# Substitutions in a nanobody against the chaperone NapD

The target is the chaperone NapD from Thalassotalea: MNNVEYHVASFVAHVMPEDIDELSELINLQQGGQVHAVSEDGKIVFTIEASSHKAVDHLIAPIQIHKKVMSLSPVYHQYLNEQQAS

The starting nanobody, numbered sequentially along its chain: QVQLVESGGGVVQPGRSLRLSCAASGSTSSIHTMGWYRQAPGKQRELVASIRTSDGSTNYADSVKGRFTISRDNSKNTMYLQMNSLKPEDTAVYYCYAQVREPLYGGFYRVTYYWGQGTQVTVSS

Here is the predicted structure of the unmutated complex.
Amino acid sequence: MNNVEYHVASFVAHVMPEDIDELSELINLQQGGQVHAVSEDGKIVFTIEASSHKAVDHLIAPIQIHKKVMSLSPVYHQYLNEQQAS
Amino acid sequence: QVQLVESGGGVVQPGRSLRLSCAASGSTSSIHTMGWYRQAPGKQRELVASIRTSDGSTNYADSVKGRFTISRDNSKNTMYLQMNSLKPEDTAVYYCYAQVREPLYGGFYRVTYYWGQGTQVTVSS
Repeated sequence: MNNVEYHVASFVAHVMPEDIDELSELINLQQGGQVHAVSEDGKIVFTIEASSHKAVDHLIAPIQIHKKVMSLSPVYHQYLNEQQAS
Repeated sequence: QVQLVESGGGVVQPGRSLRLSCAASGSTSSIHTMGWYRQAPGKQRELVASIRTSDGSTNYADSVKGRFTISRDNSKNTMYLQMNSLKPEDTAVYYCYAQVREPLYGGFYRVTYYWGQGTQVTVSS
């Protein structure tokens, strides 16, 4: 269908440095999840791509509630164009 | 860039063993982690095992602990998965992967994943 929405949401998760590998793997296993960068102090920069806002929410929920995730900050959420990002 | 070539898949009876290999080539010096995922028909991918290049520390899915062993030959940039006591539920396409980290400004590292083509493992009686 030509009118299917395409959502991209960006996040920064903060974890302990020793947990970066575990959480990066969890994120990268999610359908539509992709890790783009990590920092030595435990920040993981990633995106979730999905077909709806609700689908993004479902994919992020296991990460958001994970016991090793100290914080999760959304940076950006848009669909089809950047005008929806703010 | 990193290229990954897998080998060792096949059809075996339950209780038998297979050894998978994954050879890495290209810009391999920045590989941080290598490992194996698997995907059975109609199921989500799952991590099977991984190994960190810096210290050789390993991680395994609960379903394979005690049966599978991941190892790496640093001199050949080759990773192995020894799969013992195979069960029908181990039937899947097995993909090797490499996570590369490259320095960025400000204490960050760019993360890139590279994937092999997949090799079929079928366990049936």

Every structure and binding change we discuss is a computer prediction, not a laboratory measurement.

## Gly107 to Ala and Arg110 to Met

We begin in the binder's CDR3, where Gly107 makes a backbone hydrogen bond with the target's Glu40, and Arg110 only grazes the target's His36 and Ala37. Relative to the parent sequence, meaning our best design so far, this mutant is predicted to bind about equally well. Alanine keeps the backbone bond and methionine stays peripheral, so neither original side chain seems essential. We keep the parent.

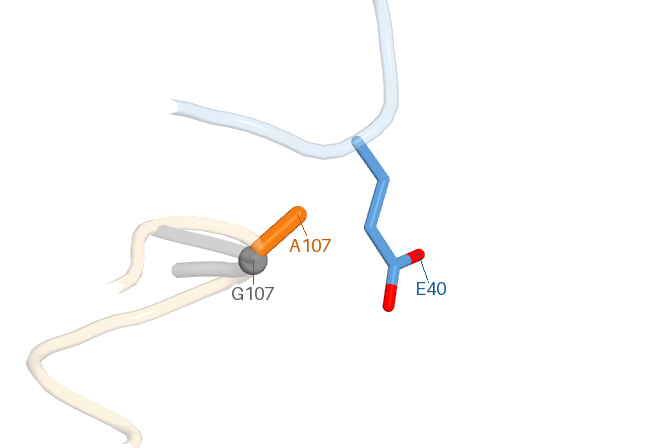
Gly107 to Ala beside the target's Glu40, with the old side chain gray, the new one orange and target residues blue. These views use one predicted model apiece and draw its polar contacts as dashes; only those that persist from model to model count as bonds in the text.

## Val111 to Gln

Val111, also in CDR3, lies against the target strand at Val35, Ala37 and Val38, and its backbone bonds to that of His36. The glutamine variant is expected to be far less able to bind. No reliable bound arrangement emerges, so we can only infer that a longer, polar side chain suits this largely nonpolar spot badly. Valine stays.

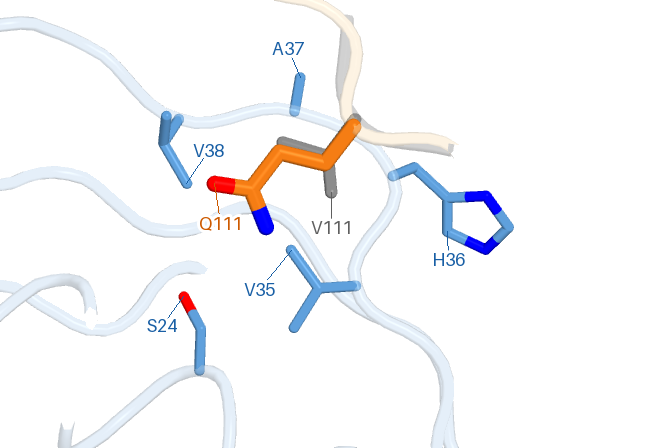
Val111 to Gln, with the target's Ser24 and Val35 through Val38.

## Tyr109 to Glu and Val111 to Thr

Alongside Val111 we change CDR3's Tyr109, which pairs its backbone with the target's Val38 and both touches and hydrogen bonds to Glu40. In the prediction, the pair hurts binding. Glu109 keeps only the backbone bond, while Thr111 adds hydrogen bonds to the target strand, and polar contacts shift elsewhere. Putting an acid near the target's Glu40 may be costly, but we cannot separate the substitutions, and we take neither.

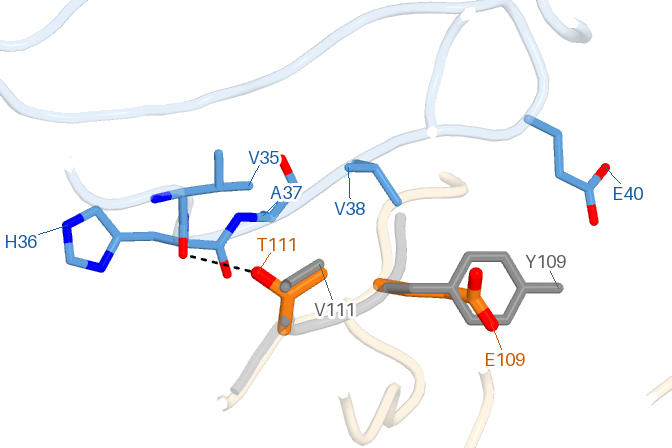
Tyr109 to Glu and Val111 to Thr, with the target's Val35 through Val38 and Glu40.

## Arg101 to Lys and Val111 to Leu

Arg101 in CDR3 forms a salt bridge with the target's Asp21 and leans on Val38, while Val111 sits against the strand. These substitutions seem to diminish predicted affinity sharply, and the binder cannot be placed with confidence. Both look conservative, but lysine has less reach than arginine, and leucine branches farther out than valine. Either could be responsible, and the parent stands.

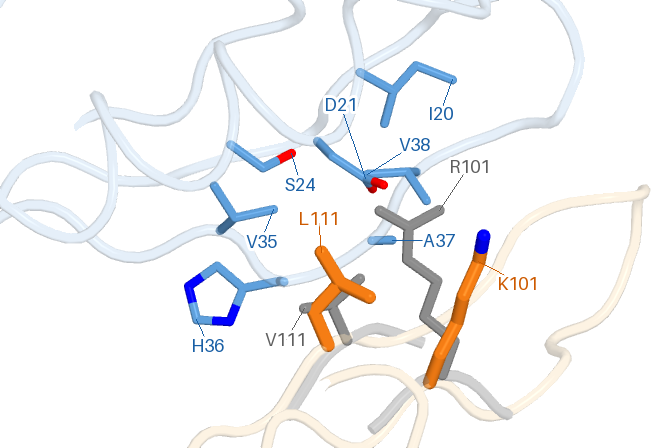
Arg101 to Lys and Val111 to Leu, with the target's Ile20, Asp21, Ser24 and Val35 through Val38.

## Val111 to Ile

Now we add just one carbon to Val111, against the target's Val35, Ala37 and Val38. Relative to the parent sequence, this makes a poorer binder in the model. Isoleucine keeps those contacts and also touches the target's His36, while hydrogen bonds rearrange elsewhere. The contacts don't explain the decline, though space may be tight. We keep valine.

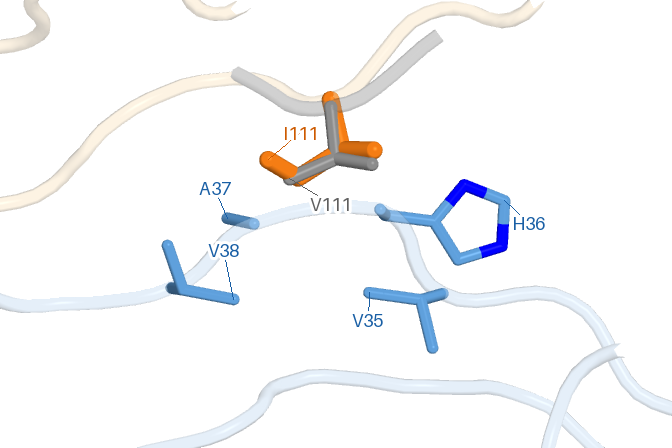
Val111 to Ile, with the target's Val35 through Val38.

## Tyr113 to His

Late in CDR3, Tyr113 hydrogen bonds to Glu25 and rests against Asn28, both in a target helix. The histidine variant is predicted to be better able to bind. His113 turns to the target strand, touching Gln34 and bonding to the backbone of Val35. Meanwhile the binder's Ser50 and Asn59 take up hydrogen bonds to the target's Glu25, and its Tyr37 lets go. The smaller ring may let the binder settle more comfortably. This mutant becomes the parent sequence.

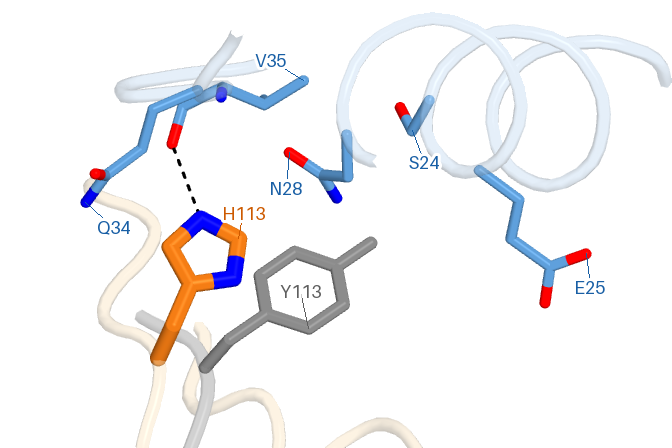
Tyr113 to His, with the target's Ser24, Glu25, Asn28, Gln34 and Val35.

## Gly107 to His and Val111 to Leu

Gly107 still bonds to the backbone of the target's Glu40, and Val111 now contacts the strand from Val35 through Val38. Changing both hurts computed binding badly, leaving no dependable complex. Leucine at 111 is common to both double mutants that lost their placement, which makes it a suspect, although histidine could contribute. We adopt neither.

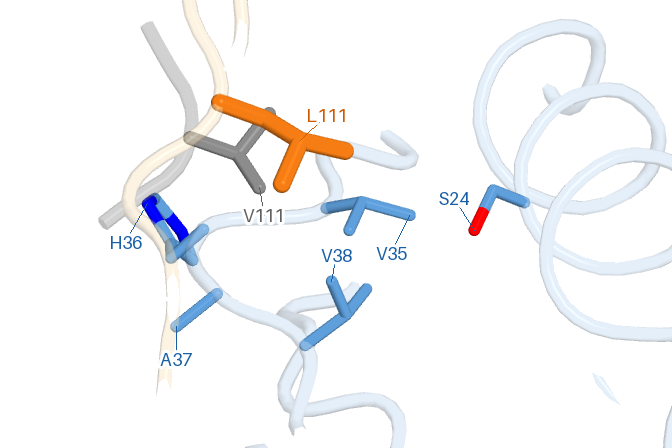
Val111 to Leu, with the target's Ser24 and Val35 through Val38.

## Gly107 to Ser and His113 to Gln

Here we vary Gly107, beside the target's Glu40, and His113, which meets its Gln34 and Val35. The pair seems to leave predicted affinity intact. Ser107 keeps the backbone bond and adds contact with Glu40, while Gln113 merely brushes the target's Asn28. Either histidine's contacts are dispensable or serine offsets their loss. The parent is unchanged.

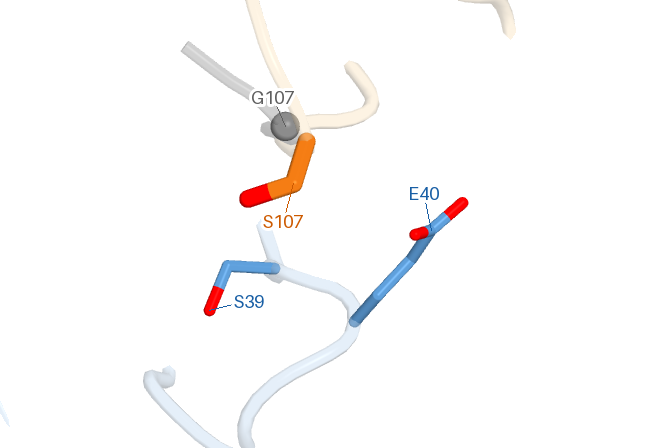
Gly107 to Ser, with the target's Ser39 and Glu40.

## Gly107 to Lys and Phe108 to Gln

Next to Gly107 and its backbone bond, Phe108 lies against the target's Ser39 and Lys43. Relative to the parent sequence, this mutant is a roughly equivalent binder in the model. Gln108 hardly reaches the target, but Lys107 settles against its Glu40, and the binder's Tyr109 gains contact with the target's Val38. A positive charge near an acid may make up for the missing ring. We stay with the parent.

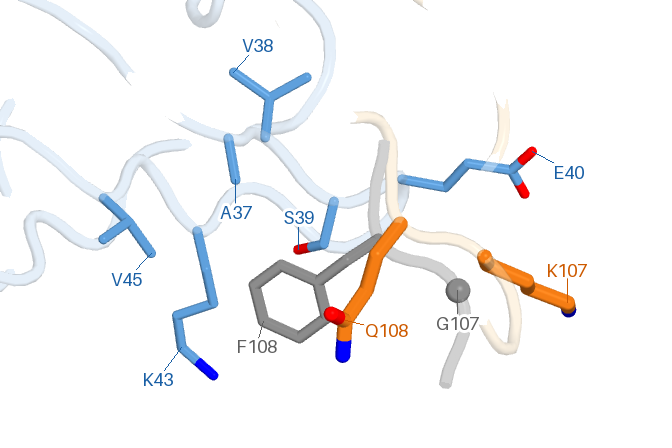
Gly107 to Lys and Phe108 to Gln, with the target's Ala37 through Glu40, Lys43 and Val45.

## Tyr97 to Phe and Tyr109 to Val

In this parent, Tyr97 at the base of CDR3 only skims the target's Asn28, whereas Tyr109 engages its Val38 and Glu40. The variant is expected to be far less able to bind, and it has no trustworthy placement. Both substitutions remove a hydroxyl, but Tyr109 has more contacts to lose and is the likelier cause. Both tyrosines stay.

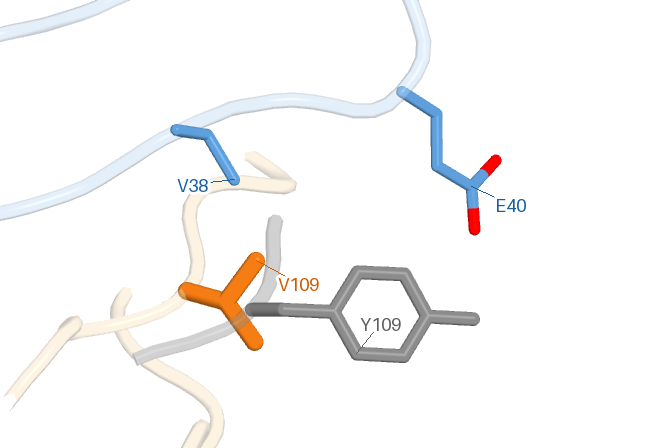
Tyr109 to Val, with the target's Val38 and Glu40.

## Val111 to Leu

This time leucine alone replaces Val111, along the target's Val35 through Val38. It severely hurts predicted binding, again with no convincing complex, so it could account for both earlier losses involving leucine. Valine, which we keep, is compact and branches next to the backbone, a shape that favors strands. Longer side chains probably crowd the pairing with the target's His36.

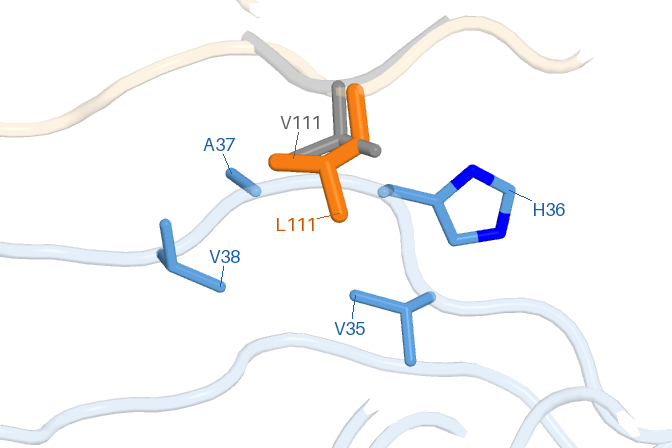
Val111 to Leu, with the target's Val35 through Val38.

## Arg52 to Phe and Arg101 to Trp

Arg52 in CDR2 and Arg101 in CDR3 each form a salt bridge with the target's Asp21, and Arg101 also touches its Val38. Replacing both seems to diminish computed affinity. Phe52 rests against Asp21, Trp101 meets the target's Ile20 and Val38, and the binder's His32 gains a hydrogen bond to Asp21. That apparently does not repay leaving the acid without a salt bridge, and we keep the parent.

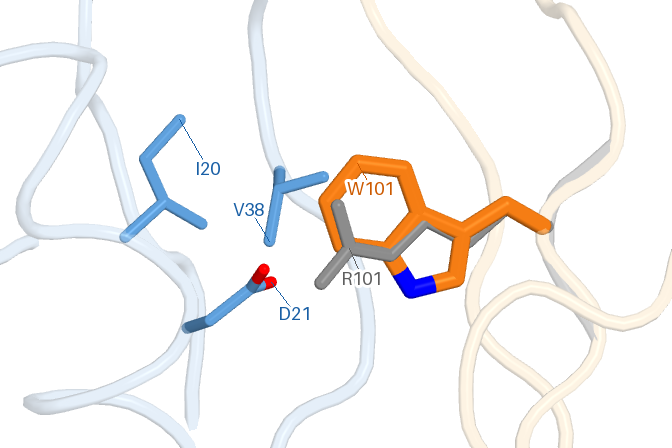
Arg101 to Trp, with the target's Ile20, Asp21 and Val38.

## Arg52 to Asp

Now we reverse the charge of Arg52, a partner of the target's Asp21. Relative to the parent sequence, this makes a far poorer predicted binder. Asp52 has no lasting contact with the target, and the binder's Ser50 and Asn59 lose their bonds to the target's Glu25. Repulsion from this acidic helix plausibly compounds the lost salt bridge. Arginine stays.

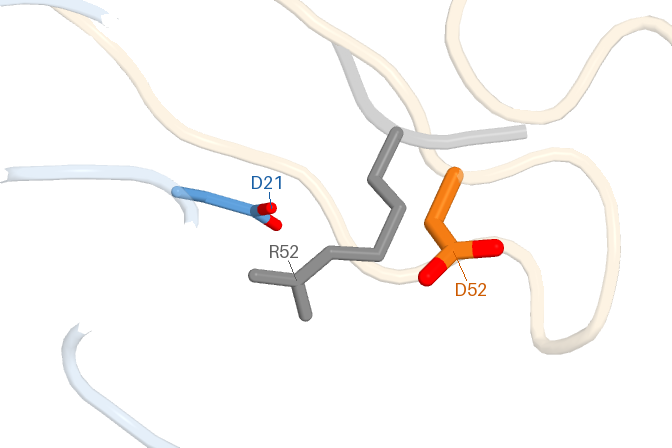
Arg52 to Asp, with the target's Asp21.

## Thr33 to Ile and Phe108 to Trp

Thr33 in CDR1 has no consistent target contact, and Phe108 touches the target's Ser39 and Lys43. This variant is predicted to be better able to bind. Trp108 spreads across the target's Ala37, Val38, Ser39, Lys43 and Val45. Ile33 reaches the target's Asp21, which the binder's His32 now touches and hydrogen bonds to. Both substitutions probably bury more surface, though we cannot divide the credit. This is our new parent sequence.

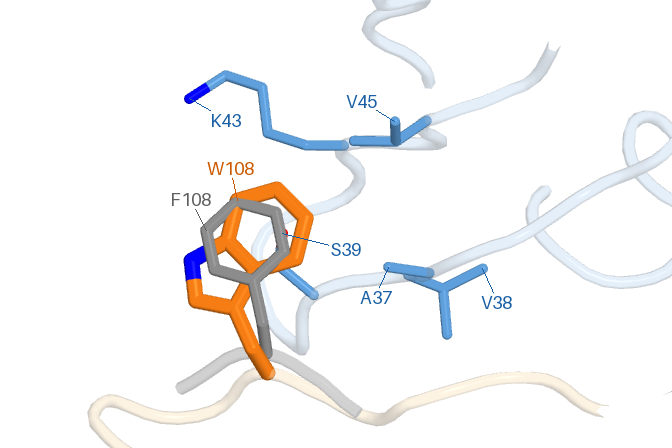
Phe108 to Trp, with the target's Ala37, Val38, Ser39, Lys43 and Val45.

## Ser30 to Asn and Arg101 to Trp

Ser30 in CDR1 makes no regular contact with the target, while Arg101 pairs with its Asp21 and touches Val38. In the prediction, these substitutions help binding. Asn30 remains uninvolved, and Trp101 trades the salt bridge for nonpolar contact with the target's Ile20 and Val38. Tryptophan is the likelier contributor, though it is not tested alone. Why does it fare differently this time? Perhaps because Arg52 remains to balance Asp21, although the parent has changed too. We carry both substitutions forward.

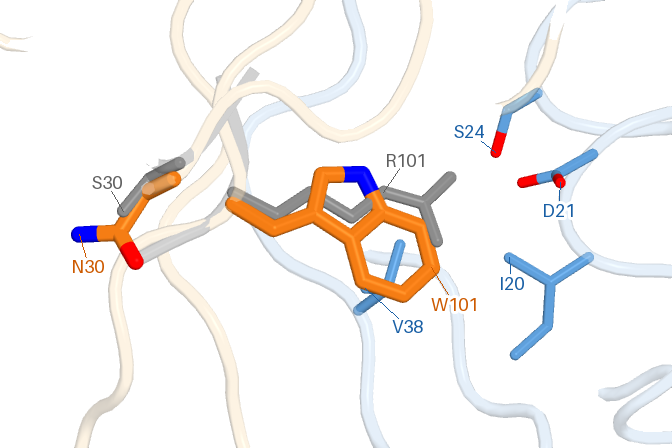
Ser30 to Asn and Arg101 to Trp, with the target's Ile20, Asp21, Ser24 and Val38.

## Tyr109 to Gln

Tyr109 now touches the target's Val38, bonds to its backbone, and hydrogen bonds to Glu40. Glutamine seems to diminish predicted affinity greatly. The Val38 contacts survive, but the bond to Glu40 disappears. Polarity alone appears insufficient without the reach and rigidity of tyrosine, which we keep.

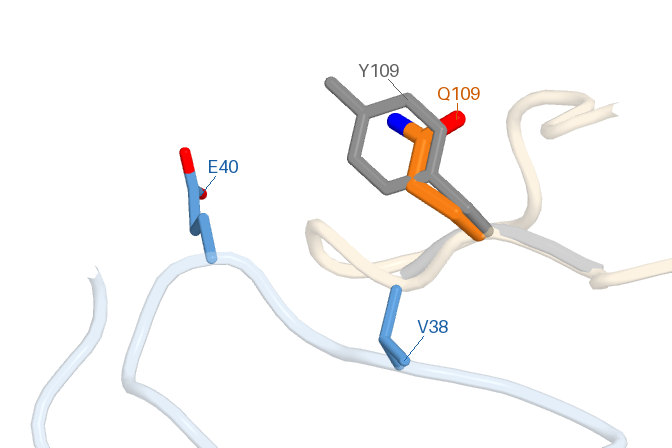
Tyr109 to Gln, with the target's Val38 and Glu40.

## Arg52 to Gly

Here we remove the side chain of Arg52, the remaining salt bridge partner of the target's Asp21. Relative to the parent sequence, the mutant is a poorer binder in the model. Gly52 loses touch with the target. The decline is milder than with aspartate, albeit in a different parent, which fits losing an attraction without adding a repulsion. We retain arginine.

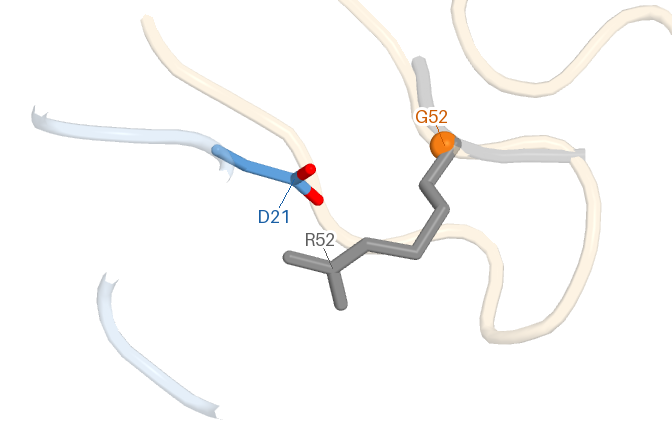
Arg52 to Gly, with the target's Asp21.

## Tyr109 to Val

We return to Tyr109, which spans the target's Val38 and Glu40. The valine variant is expected to be far less able to bind. Like glutamine, valine keeps the Val38 contacts but not the bond to Glu40, suggesting that strand pairing is not enough here. The parent stands.

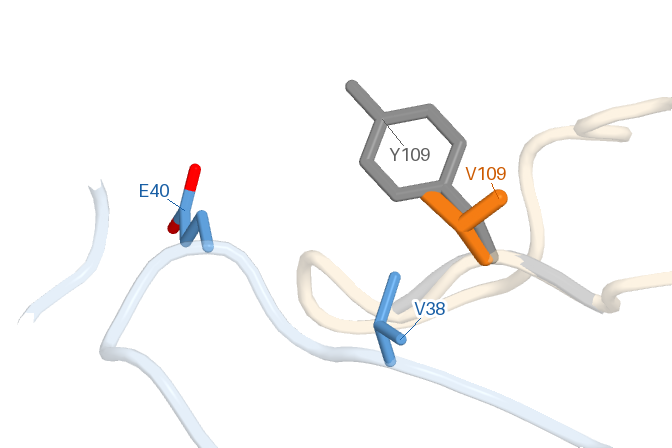
Tyr109 to Val, with the target's Val38 and Glu40.

## Gly107 to Glu and Tyr109 to Leu

Both binder residues hydrogen bond to the target's Glu40, Gly107 through its backbone, and Tyr109 also engages Val38. Together the substitutions hurt predicted binding. Glu107 keeps its backbone bond and touches the target's Ser39, but brings a like charge close to Asp41. Leu109 holds Val38 and loses Glu40. Either change could be costly, and we take neither.

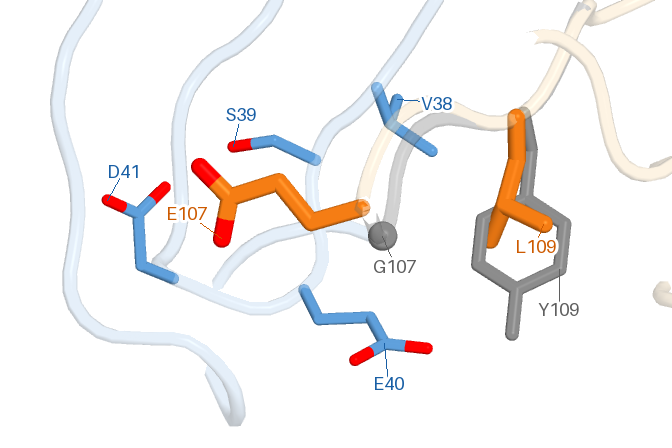
Gly107 to Glu and Tyr109 to Leu, with the target's Val38 through Asp41.

## The resulting design

Our best design carries Ser30 to Asn, Thr33 to Ile, Arg101 to Trp, Phe108 to Trp and Tyr113 to His. It is predicted to bind far better than the starting nanobody, with a confidently modelled interface.

Its sequence is: QVQLVESGGGVVQPGRSLRLSCAASGSTSNIHIMGWYRQAPGKQRELVASIRTSDGSTNYADSVKGRFTISRDNSKNTMYLQMNSLKPEDTAVYYCYAQVWEPLYGGWYRVTHYWGQGTQVTVSS

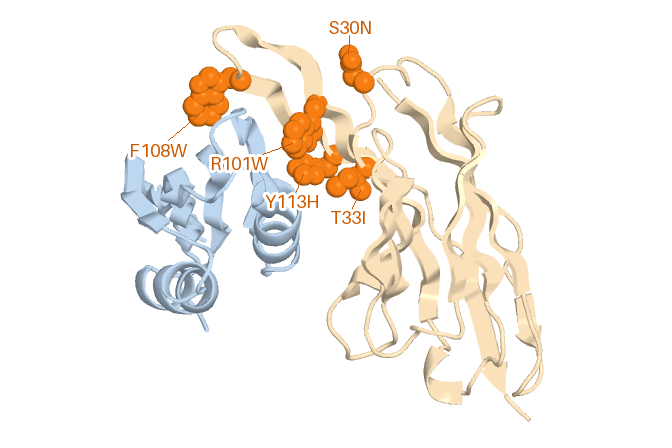
The final complex, with the target pale blue, the binder pale orange and side chains that differ from the start as orange spheres.

So what does NapD want from a binder? The predictions favor a CDR3 that runs along the target's strand and adjoining loop, with binder positions 111, 109 and 107 bonding to the backbone of His36, Val38 and Glu40. They favor compact valine at 111, and tyrosine at 109 to reach Glu40. The best combinations have tryptophans at 101 and 108, covering the target's Ile20, Val38 and Val45, and histidine rather than tyrosine at 113.

At the target's acidic helix, the predictions favor Arg52 opposite Asp21, accompanied by the binder's His32 and Ile33, while Asn59 bonds to the target's Glu25. Binder position 107 appears fairly tolerant. What they disfavor is a longer side chain at 111, losing the tyrosine at 109, leaving Asp21 without a positive partner and, probably, placing acids near the target's own.